Nanobody variants against a bacterial DUF695 protein

The target is a bacterial DUF695 domain-containing protein.

Target sequence: MSYDLMVFIPEAAPQTPAAFQAWYHAQTEWTEGHTYDDPAITAPALRAWLVEMRQTFPDLNGDEATGDNDYETDYSIGCVVIYAAFSWSLATEALETVLRLAQKHQVGVFDPSFEANTILLPADGTMHPLPAVPPPQAQKKPWWKVW

Starting nanobody, numbered sequentially along the chain: EVQLVESGGGVVQPGGSLRLSCAASGFTLGRYAMYWYRQAAGIERELIASIFVSGGTSYVDSVKGRFTISRDNSENTMYLQMNSLRAEDTGLYYCAKADKAQHFGRSPRPPSQLVWGQGTLVTVSS

Modelled complex:
Amino acid sequence: MSYDLMVFIPEAAPQTPAAFQAWYHAQTEWTEGHTYDDPAITAPALRAWLVEMRQTFPDLNGDEATGDNDYETDYSIGCVVIYAAFSWSLATEALETVLRLAQKHQVGVFDPSFEANTILLPADGTMHPLPAVPPPQAQKKPWWKVW
Amino acid sequence: EVQLVESGGGVVQPGGSLRLSCAASGFTLGRYAMYWYRQAAGIERELIASIFVSGGTSYVDSVKGRFTISRDNSENTMYLQMNSLRAEDTGLYYCAKADKAQHFGRSPRPPSQLVWGQGTLVTVSS
């Protein structure tokens, strides 16, 4: 099991939950035409977030990765998003670290899990959820992500 | 340098067996998903067997019950045991490595690029 979070450039993302969901699905079709492993490709704020994030959650594909460290994290680096898959056993620490560094570097956080499905934006020294709209008729539920 | 070297191909009668090997160098084989593909003349390469980091395996229906993918991490080598061979199993057999390690159970994920071996020829004829 992995615990997945996506950080993103707020100005690149739509500002309603329905449009954000469509945008999230488009981003995660991985169609940018590069390997998603080069920090130089991404926006400066996301790169700064990643540099600090890797101090606690090193890259699973980094030169010093062993495969035996639960902190090793599977990052996919897009132009305006970074998708991070954490070990489930570290989900609480991962979320706390992601949110703290997202506020610091002024990037958004999306938790795509069924029960969270939360879009958070940096404001006023903390992370604020995007205001709710009436829920759509269907809820997306990844069968493998029940947590 | 990452290298994959297949061996064990040859000519065998129908109903016979072969064991293919894929020796890996330049990386630790057990940290990546590994694959066997085959290519018959005039056809695109077909994925036939997979072994994942977890040790889980998957097969295309045409080889289930006849072929077994395995690995030996101490020898850094993947194998394909092929039993009950048929004429339609004739072709070039390639091993392939996923280019990146990924968390087991992650979805969605970027498409993997594959690193390929040279291939080993299997001919099943009487």

All structures and outcomes here are computed rather than measured, with each effect judged by comparing predicted interfaces.

Trial 1. Q: What does Lys100Tyr + Arg106His + Pro111Trp do in the binder's CDR3 loop? A: It is predicted to be severely damaging. In the starting design, Lys100 hydrogen-bonds to the backbone of target Thr35, Arg106 forms a salt bridge with target Asp74, and Pro111 rests on target Trp30. The variant cannot be placed reliably, and no single mutation can be blamed. The start remains the running best.

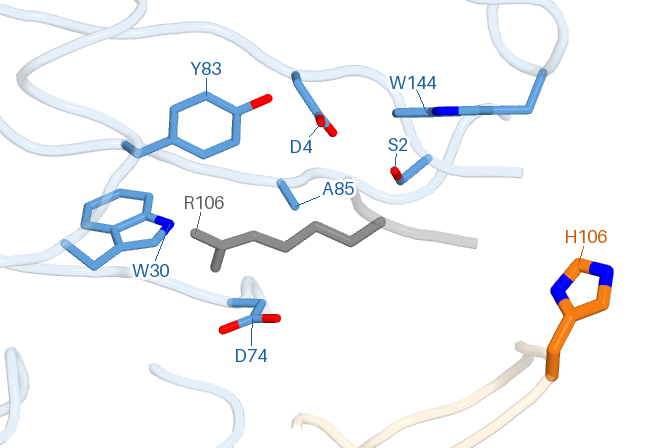
Arg106His overlaid on the earlier pose, with the old side chain gray, the new one orange, and target residues including Asp74 and Tyr83 blue. In every panel, a dashed line is a polar contact in that particular model; only those that persist from model to model count as bonds in the text.

Trial 2. Q: How does Lys100Gln fare alone? A: A much weaker binder is expected. Lysine reaches target Thr35 and Asn61, whereas the shorter, neutral glutamine leaves the binding mode uncertain. Charge or reach may matter in this setting.

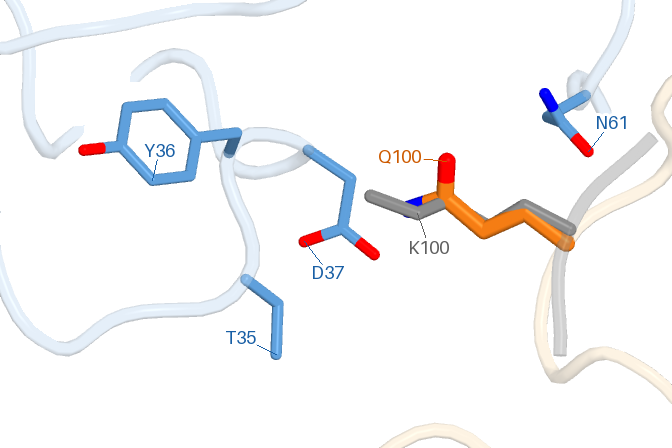
Lys100Gln overlaid on the earlier pose, near target Thr35, Asp37 and Asn61.

Trial 3. Q: What about Arg31Lys in CDR1? A: This is predicted to be highly damaging. Arg31 hydrogen-bonds to the backbone of target Ala65 and lies against Ala65 and Thr66. Lysine keeps the charge but yields no dependable pose, suggesting that arginine's broad guanidinium group suits this target loop.

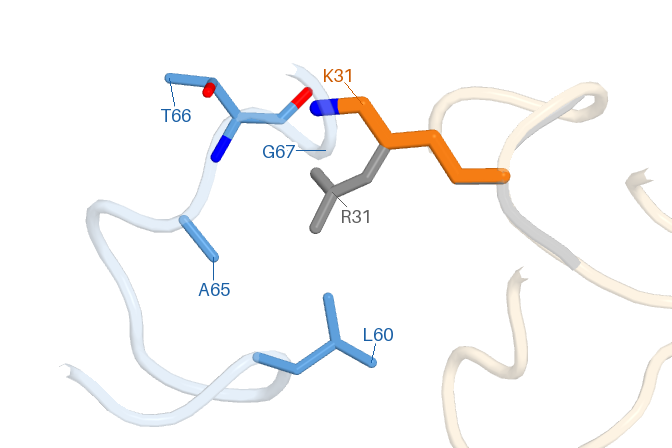
Arg31Lys overlaid on the earlier pose, beside target Ala65, Thr66 and Gly67.

Trial 4. Q: What follows from Ser107Phe in CDR3? A: The variant is expected to be a far weaker binder. Ser107 bonds through its backbone to target Tyr83, and with phenylalanine the complex becomes uncertain. A bulky ring may not fit where the main chain approaches so closely.

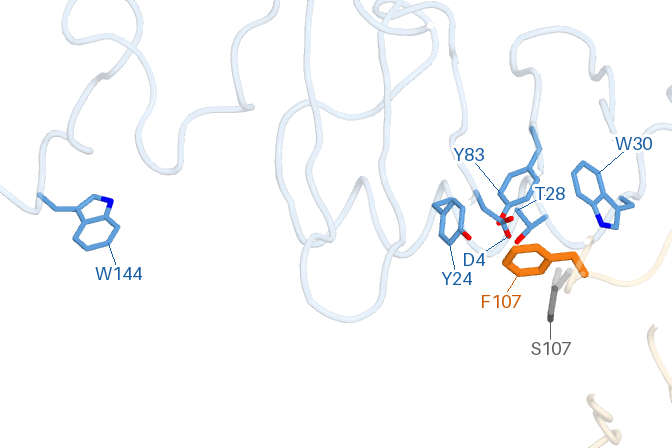
Ser107Phe with target Thr28, Trp30 and Tyr83.

Trial 5. Q: How does CDR3 respond to Lys100Trp + Gln102Asn + Arg106Val? A: The set is predicted to be severely damaging. It removes the side chains bonding to target Thr35, Asp74 and Ser76, and shortens Gln102, which only grazes target Leu60 and Asp74. No reliable pose emerges, and the three effects cannot be separated.

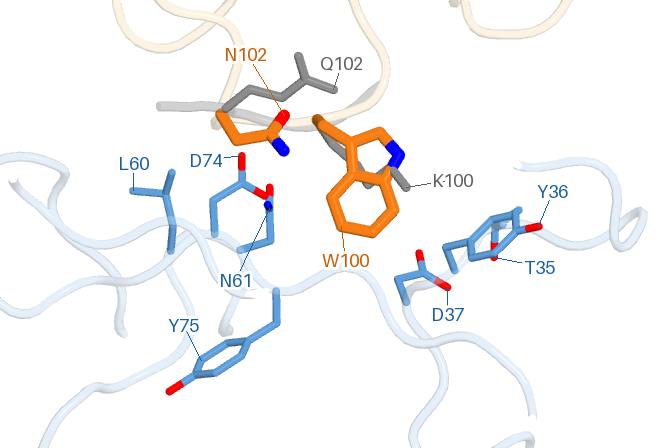
Lys100Trp + Gln102Asn overlaid on the earlier pose, near target Thr35, Leu60 and Asp74.

Trial 6. Q: What happens with Lys100Gln + His103Lys + Pro108Val in CDR3? A: The combination is predicted to be advantageous and becomes the running best. The pose shifts. Gln100 keeps the bond to target Thr35 and adds one to Asp37. Lys103 retains histidine's bonds to target Glu72 and Asp74, trading the one to Ala85 for Ser87. Pro108 lay against target Thr28 and Tyr83, while Val108 bonds through its backbone to target Trp30, as binder Arg109 formerly did. The backbones of binder Phe104 and Arg106 gain bonds to target Ser2 and Asp4, though Arg31 loses its bond to target Ala65. Since Lys100Gln alone fares badly, its effect seems to depend on its companions.

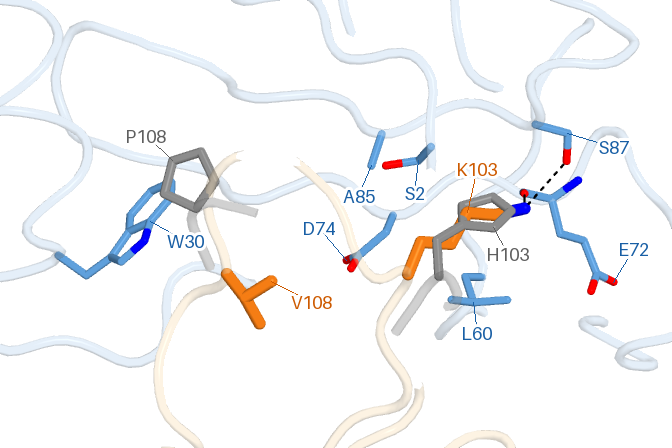
His103Lys + Pro108Val with target Trp30, Glu72, Asp74 and Ser87.

Trial 7. Q: What is the effect of Phe104Tyr + Arg106Trp + Val108Tyr in CDR3? A: A weaker binder is expected, so the set is dropped. All three positions keep their backbone bonds, and Trp106 spreads beyond target Pro112 and Ser113 onto Met1, Asp4 and Phe114. These contacts do not explain the decline, but they show that touching more surface need not help.

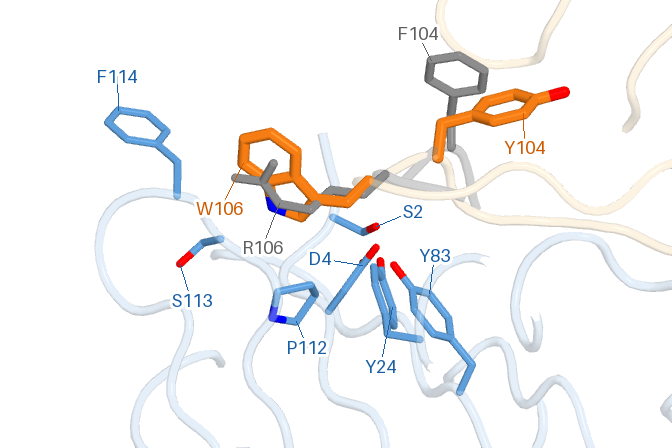
Phe104Tyr + Arg106Trp with target Ser2, Asp4, Pro112 and Phe114.

Trial 8. Q: How does Gly105Asn in CDR3 compare? A: It is predicted to be highly damaging. Gly105 just brushes target Met1, Ser2 and Asp4, and the asparagine variant has no trustworthy placement. The loop may need glycine's small size or unusual backbone freedom here.

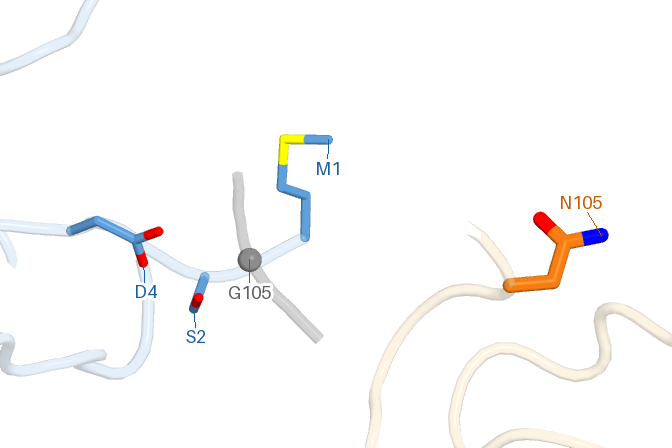
Gly105Asn overlaid on the earlier pose, beside target Met1, Ser2 and Asp4.

Trial 9. Q: What does Lys103Arg do in CDR3? A: It is expected to give a stronger binder and is carried forward. Arginine preserves the bonds to target Glu72 and Asp74, and lies against Ser87 where lysine hydrogen-bonded to it. Its flat, positive tip may fill this acidic neighborhood better.

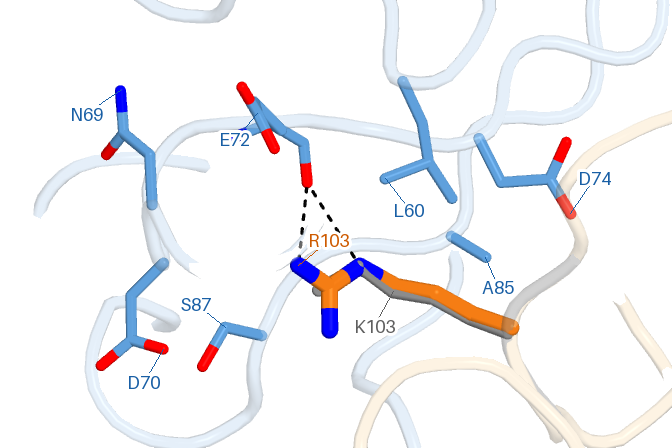
Lys103Arg with target Asp70, Glu72, Asp74 and Ser87.

Trial 10. Q: And Ser54Asp, over in CDR2? A: The mutation is predicted to be advantageous and joins the running best. Neither serine nor aspartate makes a lasting contact with the target, so the contacts leave this gain unexplained.

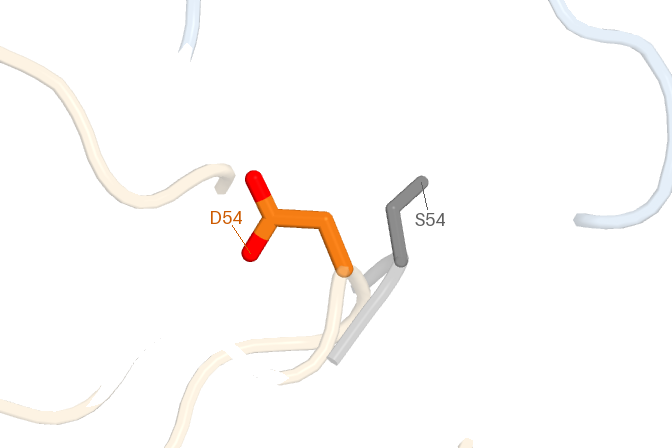
Ser54Asp, with no target residue close enough to draw.

Trial 11. Q: What comes of Arg109Thr in CDR3? A: A far weaker binder is expected. In the running best, Arg109 lies against target Trp30 and Tyr36, forms a salt bridge with Asp74 and hydrogen-bonds to Ser76. Threonine gives no dependable pose, plausibly because it lacks both the length and the charge for those roles.

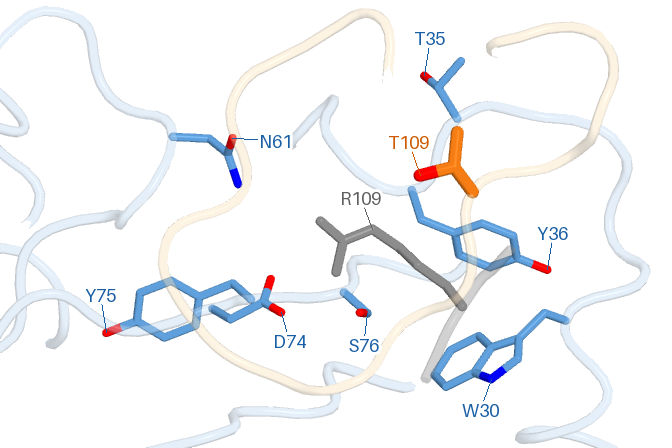
Arg109Thr overlaid on the earlier pose, among target Trp30, Tyr36, Asp74 and Ser76.

Trial 12. Q: How does Ser112Lys in CDR3 fare? A: It is predicted to be tolerated, leaving the design about level, and is not kept. Either residue touches target Thr35, and lysine adds no new bond. Binder Arg31 loses contact with target Gly67 at no evident cost.

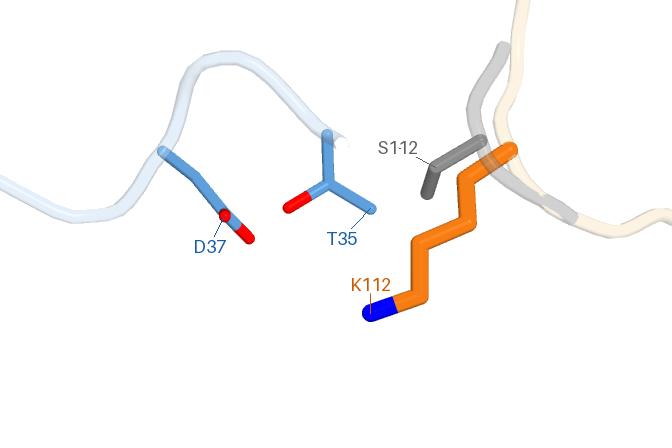
Ser112Lys beside target Thr35 and Asp37.

Trial 13. Q: What about Gln102Leu in CDR3? A: This is predicted to be severely damaging. Gln102 only skims target Leu60 and Asp74, yet with leucine the binder cannot be positioned reliably. Such light contacts offer little explanation, though the polar amide might support the loop's shape.

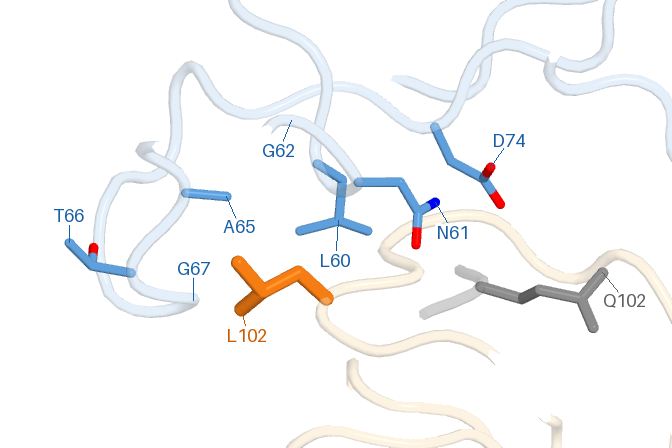
Gln102Leu overlaid on the earlier pose, near target Leu60, Asn61 and Asp74.

Trial 14. Q: What happens with Arg109Val? A: The variant is expected to be a much weaker binder. Valine cannot reproduce arginine's bonds to target Asp74 and Ser76, and its pose is unresolved. Together with threonine, it suggests that a short side chain is inadequate here, whether polar or hydrophobic.

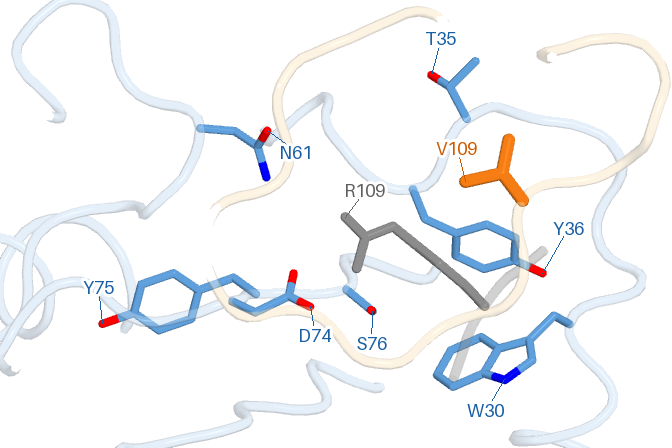
Arg109Val overlaid on the earlier pose, among target Trp30, Asp74 and Ser76.

Trial 15. Q: How does Ala101His in CDR3 compare? A: It is predicted to be advantageous and is kept. Alanine touches target Leu60 and bonds through its backbone to Asn61. Histidine does both and also rests against Asn61, so it probably fits this target loop more fully.

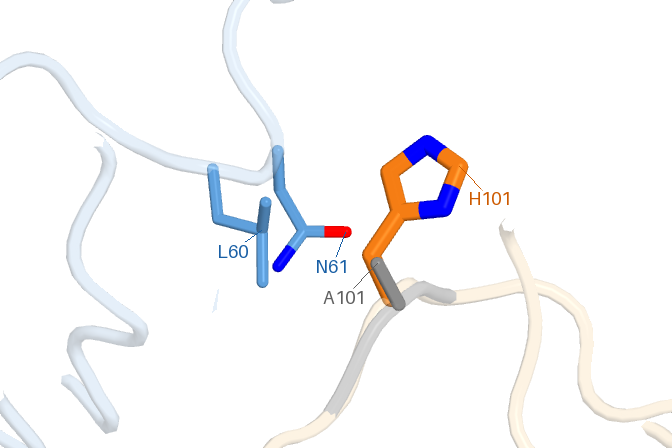
Ala101His beside target Leu60 and Asn61.

Trial 16. Q: What does His101Phe do at the same spot? A: A far weaker binder is expected, so histidine stays. Phenylalanine makes the same contacts with target Leu60 and Asn61. Binder Arg31 parts from target Gly67, but that also happens with the tolerated Ser112Lys. The contacts do not account for the drop, though a larger, nonpolar ring may suit the site less well than either histidine or alanine.

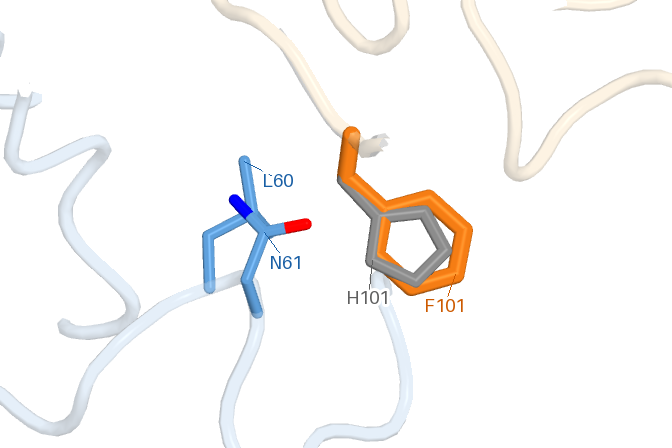
His101Phe beside target Leu60 and Asn61.

Trial 17. Q: What is the effect of Gln100Arg? A: It is predicted to be damaging and is not adopted. Arginine exchanges glutamine's hydrogen bonds to target Thr35 and Asp37 for a salt bridge with Asp37 and contact with Asn61. The pose shifts, and although binder Arg31 regains its bond to target Ala65, Val108 loses its bond to target Trp30 and Arg109 its salt bridge with target Asp74. Those losses appear to outweigh the new charge pair.

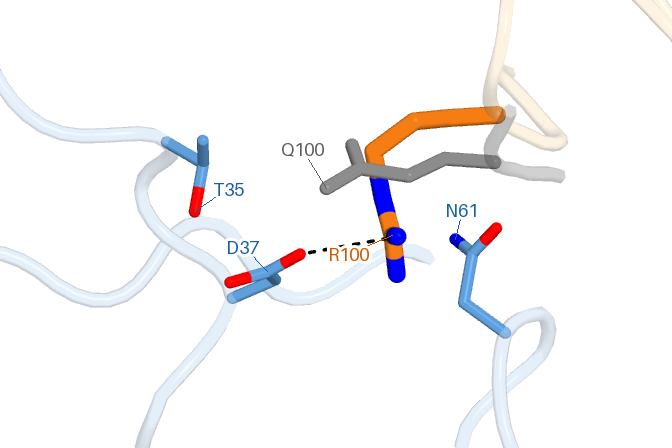
Gln100Arg with target Thr35, Asp37 and Asn61.

The best design overall comes from trial 15 and carries Ser54Asp + Lys100Gln + Ala101His + His103Arg + Pro108Val. It has a confidently modelled interface and is expected to be a much stronger binder than the start.

Final sequence: EVQLVESGGGVVQPGGSLRLSCAASGFTLGRYAMYWYRQAAGIERELIASIFVDGGTSYVDSVKGRFTISRDNSENTMYLQMNSLRAEDTGLYYCAKADQHQRFGRSVRPPSQLVWGQGTLVTVSS

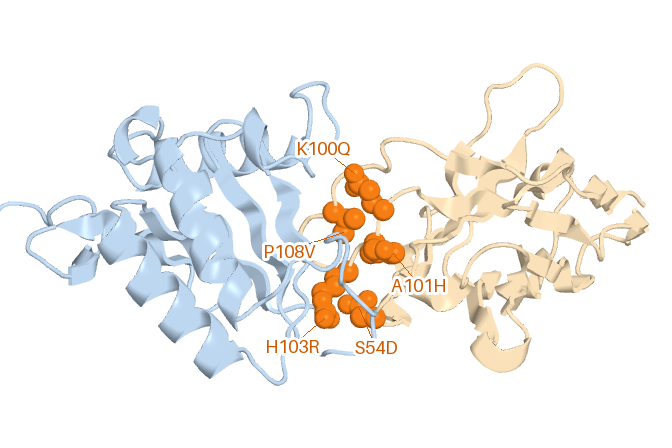
The whole final complex, with the target pale blue, the binder pale orange, and side chains that differ from the start as orange spheres.

The predictions favor an interface carried by CDR3, with two binder arginines around target Asp74: Arg103 reaching the target's Glu72 backbone and Ser87, and Arg109 supplying the salt bridge beside target Trp30 and Tyr36. They prefer histidine at binder position 101, against target Leu60 and Asn61, and Gln100 facing target Thr35 and Asp37 when positions 103 and 108 change with it. The backbones of binder residues 104, 106, 107 and 108 bond to target Ser2, Asp4, Tyr83 and Trp30, respectively. Outside CDR3, the predictions favor binder Arg31 on target Thr66 and Gly67, and binder Asp54 for reasons that remain unclear.

On the binder, they argue against short side chains at 109, phenylalanine at 101 or 107, lysine at 31, and arginine at 100 despite its salt bridge. They also favor keeping Gly105 and Gln102, however lightly these two touch the target.